The target is a DUF7041 domain-containing protein from Bilateria.

Target sequence: MHAVALKLPEFWQEHAAVWFAQAEAQFALRGITQEDTKYFYVVAALNSSTASRVLSLLQDPPEDDKYLALKQLLLETFELSEPERARKLLTLPGWGILNRRS

Starting nanobody, numbered sequentially along the chain: QVQLQESGGGLVQAGDSLRLSCAASGRSFRLYAMGWFRQAPGKEREFVAASTKKTTYADSVKGRFTISRNNAKNTVYLQMNSLKPEDTAVYYCVARNLYTGPGEFSEADAWYWGQGTQVTVSS

Predicted complex (target, then binder):
Amino acid sequence: MHAVALKLPEFWQEHAAVWFAQAEAQFALRGITQEDTKYFYVVAALNSSTASRVLSLLQDPPEDDKYLALKQLLLETFELSEPERARKLLTLPGWGILNRRS
Amino acid sequence: QVQLQESGGGLVQAGDSLRLSCAASGRSFRLYAMGWFRQAPGKEREFVAASTKKTTYADSVKGRFTISRNNAKNTVYLQMNSLKPEDTAVYYCVARNLYTGPGEFSEADAWYWGQGTQVTVSS
Repeated sequence: MHAVALKLPEFWQEHAAVWFAQAEAQFALRGITQEDTKYFYVVAALNSSTASRVLSLLQDPPEDDKYLALKQLLLETFELSEPERARKLLTLPGWGILNRRS
Repeated sequence: QVQLQESGGGLVQAGDSLRLSCAASGRSFRLYAMGWFRQAPGKEREFVAASTKKTTYADSVKGRFTISRNNAKNTVYLQMNSLKPEDTAVYYCVARNLYTGPGEFSEADAWYWGQGTQVTVSS
């Protein structure tokens, strides 16, 4: 018996959390539970721009929890909250921002 | 996202020891590089110690401070021995994804920061 092929849509940098919610629904519908299997489906959905942002993981993935590691990295890279980003910017040496529009 | 809460700060005398703790909330703690920065009044924040694949320390604290972590408890520790008045500062627990940078700890990286805990070392 051949499994029905799954191809995820290309990763959505601007909607990373929604993209993962949809990818996980597809995994659930097909009974895909293995970390390595989910990892490779996500890797196959990255364009070159996204892949270069996470290259360090792609070149040296952890032995376990590959999907969790990649998901976490993509979400942090593209879904960092405005308060967390603002706090990091304000703590940099020599920061002189008087006002920031959000 | 991860939230960090430091504890264990206080007032001590020179030569004393303190152990700071940092509890992290959120999933995947073991996939984070954890570290400590400090800021004395009127000075820039400075790196203290990091726990990544290895431990690294600022020169000013080597041999006196030890960073450790317990992934099962989502906690990182800073054991501070032989404290000096110059160690007086607010100490911040920090985290970043293990894969977002070259492995050196830099304040310019995208860090998650705790609220800080005051350490005061009297002479």

All structures are computed, and whether a mutation helps, hurts or spares binding is likewise predicted rather than measured.

## Arg30Tyr

Does Arg30Tyr in CDR1 give the target a stronger partner than the starting design? No, an equivalent one is predicted. A salt bridge to target Asp65 becomes a hydrogen bond, and binder Trp111 gains packing against target Glu76 and Leu80. The charge appears replaceable, but the start remains the incumbent.

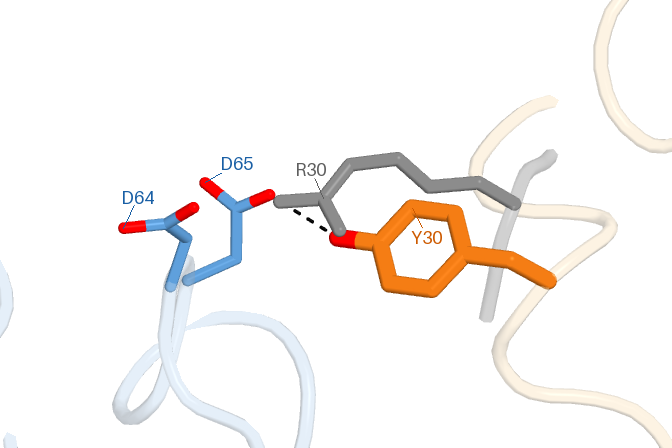
Arg30Tyr near target Asp64 and Asp65, with the old side chain gray, the new one orange and target residues blue. Only one of the repeated predictions is pictured each time, with dashes for its possible hydrogen bonds; the text counts only contacts that most of the models share.

## Asn97Trp, Tyr99Met, Thr100Ile

What do Asn97Trp, Tyr99Met and Thr100Ile in CDR3 do to the complex? They are predicted to weaken it greatly, and no reliable pose emerges. In the incumbent, Asn97 hydrogen-bonds to target Glu76, Tyr99 rests against target Ser56, Leu57 and Leu73, and Thr100 grazes Leu73. No single mutation can be blamed.

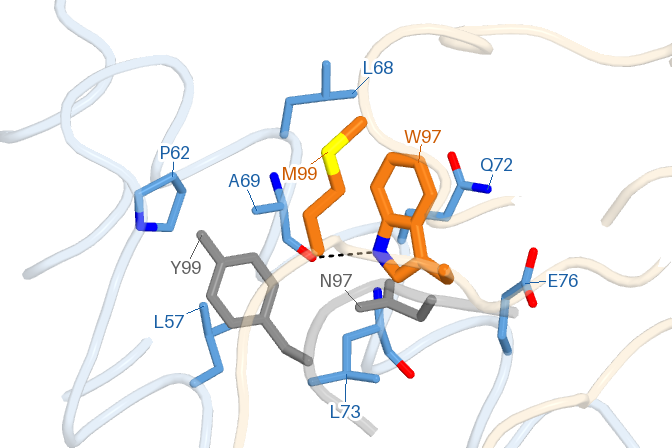
Asn97Trp and Tyr99Met near target Leu57, Leu73 and Glu76.

## Asn97Trp, Tyr99Met, Glu107Tyr

If the binder carried Asn97Trp, Tyr99Met and Glu107Tyr, would binding get stronger? No, it is expected to weaken, again without a trustworthy pose. Binder Glu107 had no stable contact, so suspicion falls on the pair shared with the previous variant.

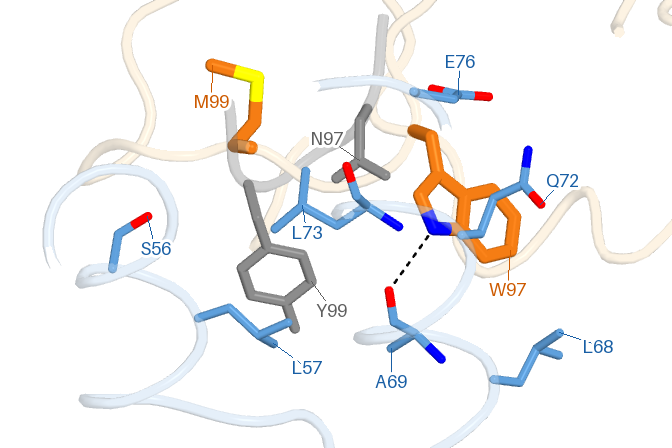
Asn97Trp and Tyr99Met near target Ser56, Leu73 and Glu76.

## Thr100Met

What's the verdict on Thr100Met? Favorable: stronger predicted binding, making this the incumbent. Threonine grazed target Leu73, while methionine also brushes Glu76. The pose shifts, and binder Lys53 in CDR2 loses its salt bridge to target Asp60. A longer nonpolar chain may suit this helix, though such light contacts explain little.

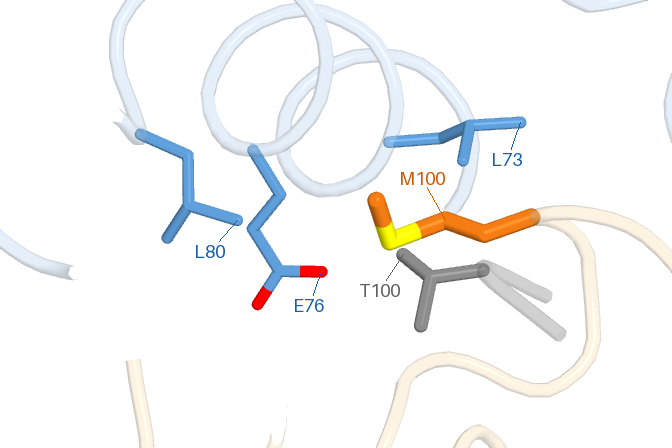
Thr100Met near target Leu73, Glu76 and Leu80.

## Ser28Thr

After Ser28Thr in CDR1, how well does the binder bind? Probably about as well as before. With a shifted pose, a glancing touch on target Leu68 becomes real packing, but the added methyl group brings no clear benefit. The incumbent stays.

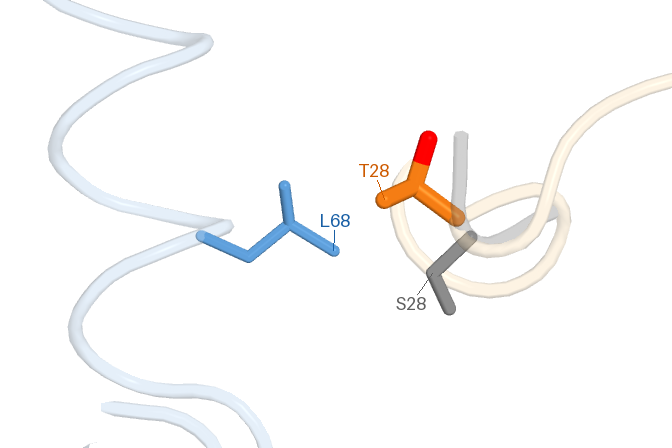
Ser28Thr beside target Leu68.

## Met100Asn

Does Met100Asn make a stronger partner? No, a weaker one is predicted. Asparagine brushes target Leu73 but no longer Glu76. The shifted binder regains Lys53's salt bridge and Asn97's packing on Glu76, yet Tyr32 stops packing on target Gln72. Short, polar side chains seem to serve position 100 less well.

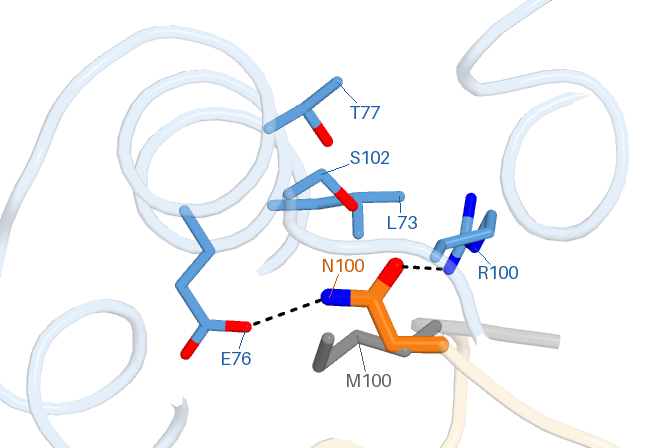
Met100Asn near target Leu73, Glu76 and Thr77, with the old binder overlaid on the new pose.

## Met100Thr, Ala110Val

What do Met100Thr and Ala110Val do to the complex? They weaken it sharply in the prediction. Threonine packs on target Leu73 but misses Glu76, and binder position 110 makes no stable contact either way. As the pose moves, Lys53's salt bridge returns and Asn97 meets Leu73, while Tyr99 loses packing on target Ser56. Undoing the methionine plausibly contributes.

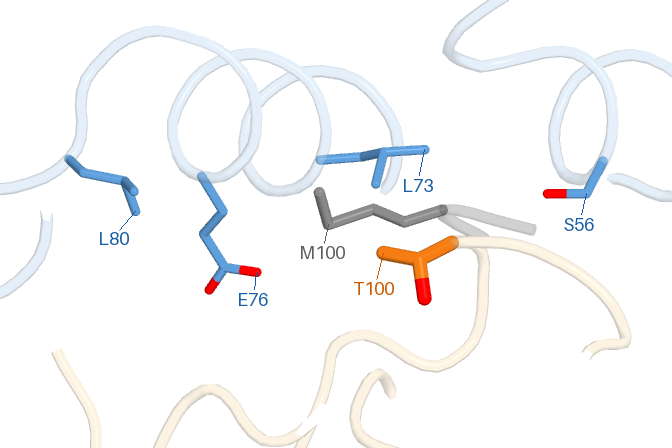
Met100Thr near target Leu73 and Glu76.

## Arg27Asn, Leu31Trp, Tyr99Val

Would Arg27Asn, Leu31Trp and Tyr99Val strengthen binding? No, it is expected to weaken greatly, with no dependable pose. Arg27 only grazed target Leu68, but Leu31 sat against target Ala69 and Tyr99 covered Leu57 and Leu73. Tryptophan may be too bulky, or valine too short.

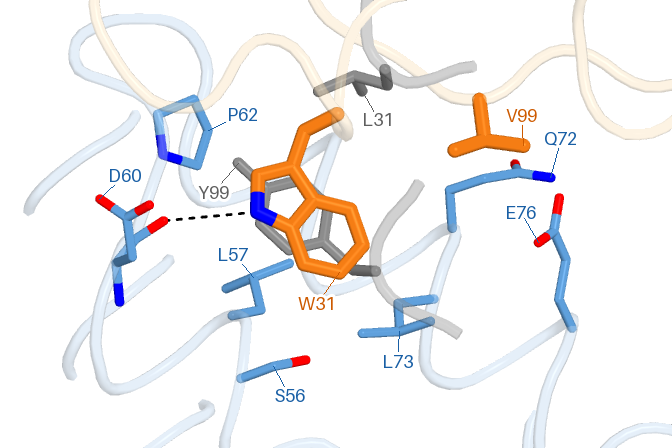
Leu31Trp and Tyr99Val near target Leu57, Pro62 and Leu73.

## Lys54Gly, Pro102Ser, Trp111Leu

What's the verdict on Lys54Gly in CDR2 with Pro102Ser and Trp111Leu in CDR3? Favorable: predicted binding improves, and all three join the incumbent. None of the old residues had a stable contact, and of the new ones only Leu111 does, against target Glu76. The shifted pose restores Lys53's salt bridge, while binder Tyr99 and Tyr112 lose packing on target Ser56 and Glu76, respectively. Leucine may suit the glutamate's nonpolar stem, but altered loop flexibility could matter too.

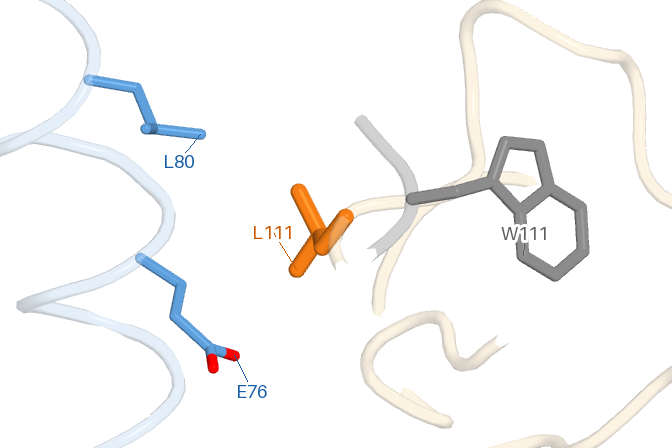
Trp111Leu near target Glu76 and Leu80.

## Arg27Thr, Ser28His

After Arg27Thr and Ser28His, how well does the binder bind? Probably much as before, so the incumbent stays. Thr27 brushes target Gln72, whereas arginine had no stable contact. His28 packs on target Leu68, which serine only grazed, and the shifted Tyr99 again packs on target Ser56. This edge of CDR1 seems tolerant.

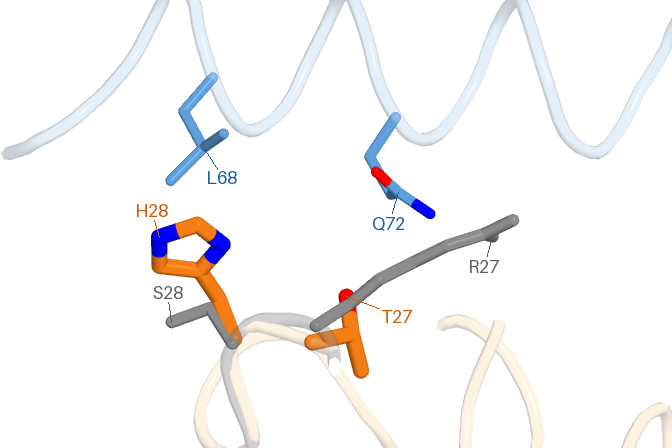
Ser28His and Arg27Thr near target Leu68 and Gln72, with the old binder overlaid on the new pose.

## Arg30Tyr, Tyr32His, Tyr99Val

Do Arg30Tyr, Tyr32His and Tyr99Val make a stronger partner? No, a far weaker one is predicted, without a credible pose. Arg30Tyr alone was tolerated earlier, which points toward the replaced tyrosines. Tyr32 both packed against and hydrogen-bonded to target Gln72 and Glu76, and Tyr99 covered target Leu57 and Leu73.

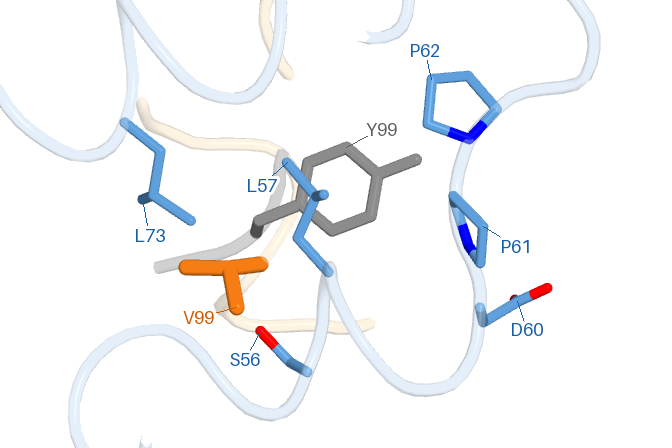
Tyr99Val near target Ser56, Leu57 and Leu73, with the variant overlaid on the earlier design's pose.

## Ser28Thr, Phe105Ile

What do Ser28Thr and Phe105Ile do to the complex? They are predicted to strengthen it, and both enter the incumbent. In a shifted pose, Thr28 packs on target Leu68 and hydrogen-bonds to Gln72, both of which serine merely brushed. CDR3 position 105 has no stable contact before or after. Threonine's methyl and hydroxyl suit these neighbors, but Ser28Thr alone was neutral earlier, so the credit is uncertain.

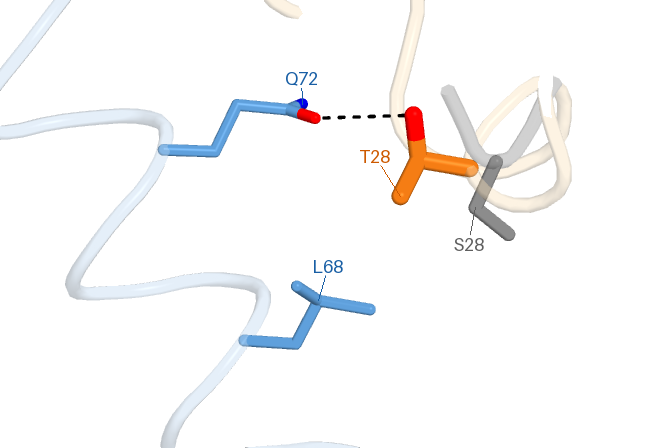
Ser28Thr near target Leu68 and Gln72, with the old binder overlaid on the new pose.

## Leu31Tyr, Asn97Val, Tyr112His

With Leu31Tyr, Asn97Val and Tyr112His, would binding get stronger? No, it is expected to weaken greatly, and the binder docks differently. Position 31 leaves target Ala69 for Leu57, Pro62 and the Asp60 backbone. Val97 lands on target Leu68, Ala69 and Gln72, and His112 hydrogen-bonds to Asp65. These contacts apparently cannot replace the hydrogen bonds that Asn97 and Tyr112 made to target Glu76.

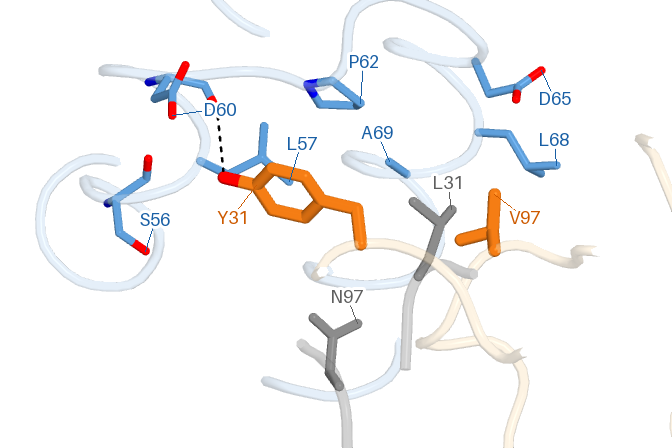
Leu31Tyr and Asn97Val near target Leu57, Pro62, Leu68 and Ala69.

## Leu31Phe, Tyr32Ser

What's the verdict on Leu31Phe with Tyr32Ser? Unfavorable: much weaker predicted binding. Phe31 spreads from target Ala69 onto Asp65, Leu68 and Gln72, but Ser32 only grazes Gln72, giving up the tyrosine's hydrogen bonds and packing. In the shifted pose, binder Arg27 gains a salt bridge to target Glu76, while Thr28 and Leu111 lose their packing.

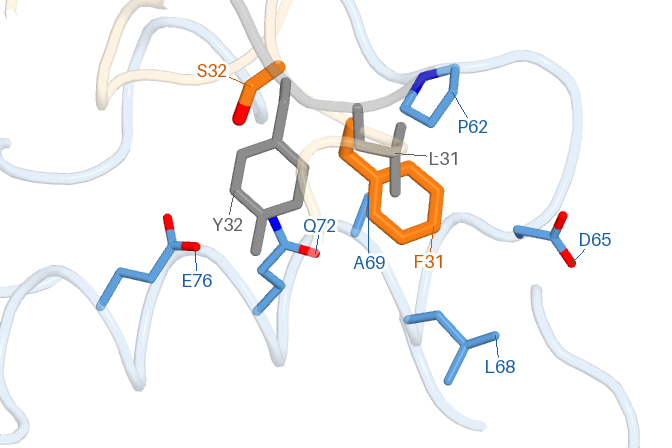
Leu31Phe and Tyr32Ser near target Ala69, Gln72 and Glu76.

## Tyr99Phe, Ala108Trp, Tyr112Lys

After Tyr99Phe, Ala108Trp and Tyr112Lys, how well does the binder bind? Probably far less well. The pose shifts, but Phe99 keeps the backbone hydrogen bond with target Ser56 and the leucine contacts, adding Pro62. Position 108 still has no stable contact. Lys112 loses the hydrogen bond to target Glu76 and only brushes Arg87, a like charge, making it a plausible culprit.

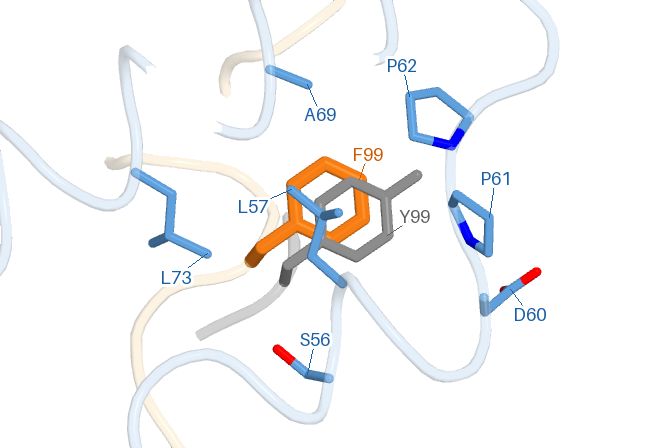
Tyr99Phe near target Ser56, Leu57, Pro62 and Leu73.

## Arg27Tyr, Tyr32Ser

Do Arg27Tyr and Tyr32Ser make a stronger partner? No, a weaker one is predicted. Neither new residue holds a stable contact. Arg27 only skimmed target Asp65 and Leu68, so losing Tyr32's hold on target Gln72 and Glu76 is the likelier cause.

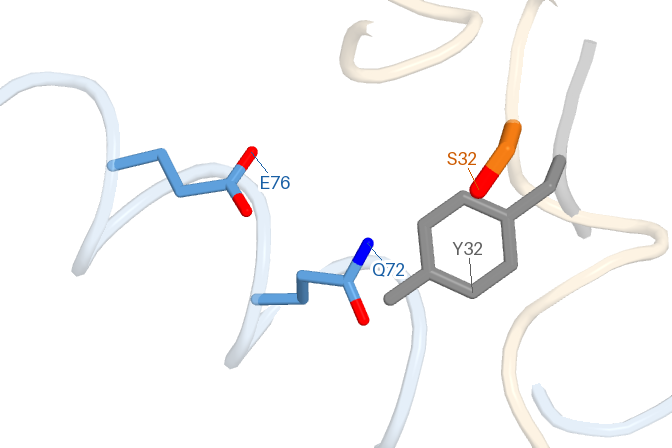
Tyr32Ser near target Gln72 and Glu76.

## Thr28Ser, Tyr32Phe, Tyr112Leu

What do Thr28Ser, Tyr32Phe and Tyr112Leu do to the complex? They are predicted to weaken it greatly. The pose shifts: Ser28 merely skims target Asp65 and Leu68, Phe32 has no stable contact, and Leu112 grazes target Arg101. These positions' hydrogen bonds to target Gln72 and Glu76 vanish, suggesting that nonpolar rings and chains cannot replace the tyrosines.

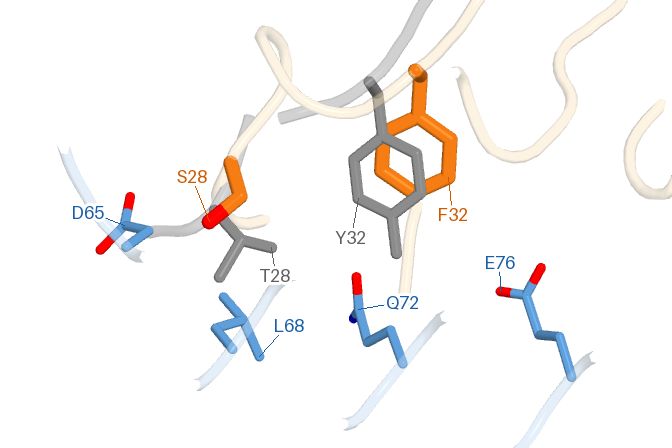
Thr28Ser and Tyr32Phe near target Leu68, Gln72 and Glu76.

## Ala110Val

If the binder carried Ala110Val, would binding get stronger? No, it is expected to stay about the same, and the incumbent stands. Neither residue holds a target contact. The shifted pose costs binder Tyr112 its hydrogen bond to target Glu76, so that bond alone appears dispensable.

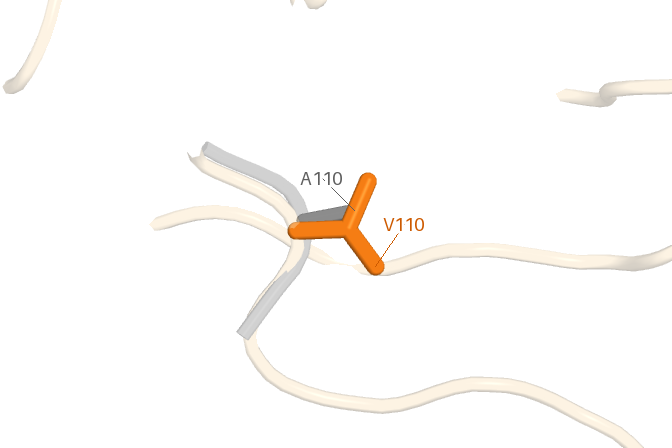
Ala110Val, with no target residue close enough to draw.

## Asn97Ala

What's the verdict on Asn97Ala? Unfavorable: far weaker predicted binding. Alanine packs on target Gln72, Leu73 and Glu76 and makes a backbone hydrogen bond to Glu76, but lacks asparagine's amide. Binder Leu31 and Tyr99 gain contacts, yet Thr28 loses packing on target Leu68, and Tyr32's packing and Tyr112's bond to Glu76 go. The amide may organize the residues around that glutamate.

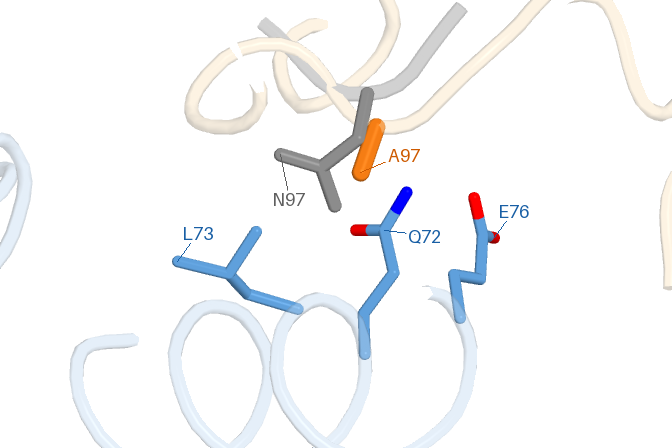
Asn97Ala near target Gln72, Leu73 and Glu76.

## What the predictions favor

The best design carries Ser28Thr, Lys54Gly, Thr100Met, Pro102Ser, Phe105Ile and Trp111Leu. It is predicted to bind far better than the start, with moderate confidence in its interface.

Final sequence: QVQLQESGGGLVQAGDSLRLSCAASGRTFRLYAMGWFRQAPGKEREFVAASTKGTTYADSVKGRFTISRNNAKNTVYLQMNSLKPEDTAVYYCVARNLYMGSGEISEADALYWGQGTQVTVSS

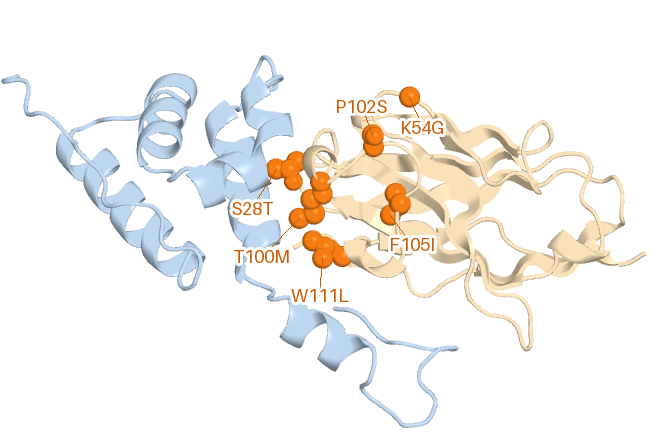
The final complex, with the target pale blue, the binder pale orange and side chains that differ from the start as orange spheres.

The predictions favor hydrogen-bonding side chains around target Gln72 and Glu76: above all binder Asn97, supported by Tyr32, Thr28 and Tyr112. Beside them they favor nonpolar cover, with Tyr99's ring on target Leu57 and Leu73, Met100 along Leu73, Glu76 and Thr77, Leu31 on Ala69, and Leu111 on Glu76. At the rim, binder Arg30 and Lys53 pair with target Asp65 and Asp60, though neither salt bridge looks essential.

Avoid removing the amide at binder position 97 or putting a short polar residue at 100. Replacing Tyr32, Tyr99 or Tyr112, or enlarging Leu31, also always accompanied weaker predicted binding, although these were only tested alongside other mutations.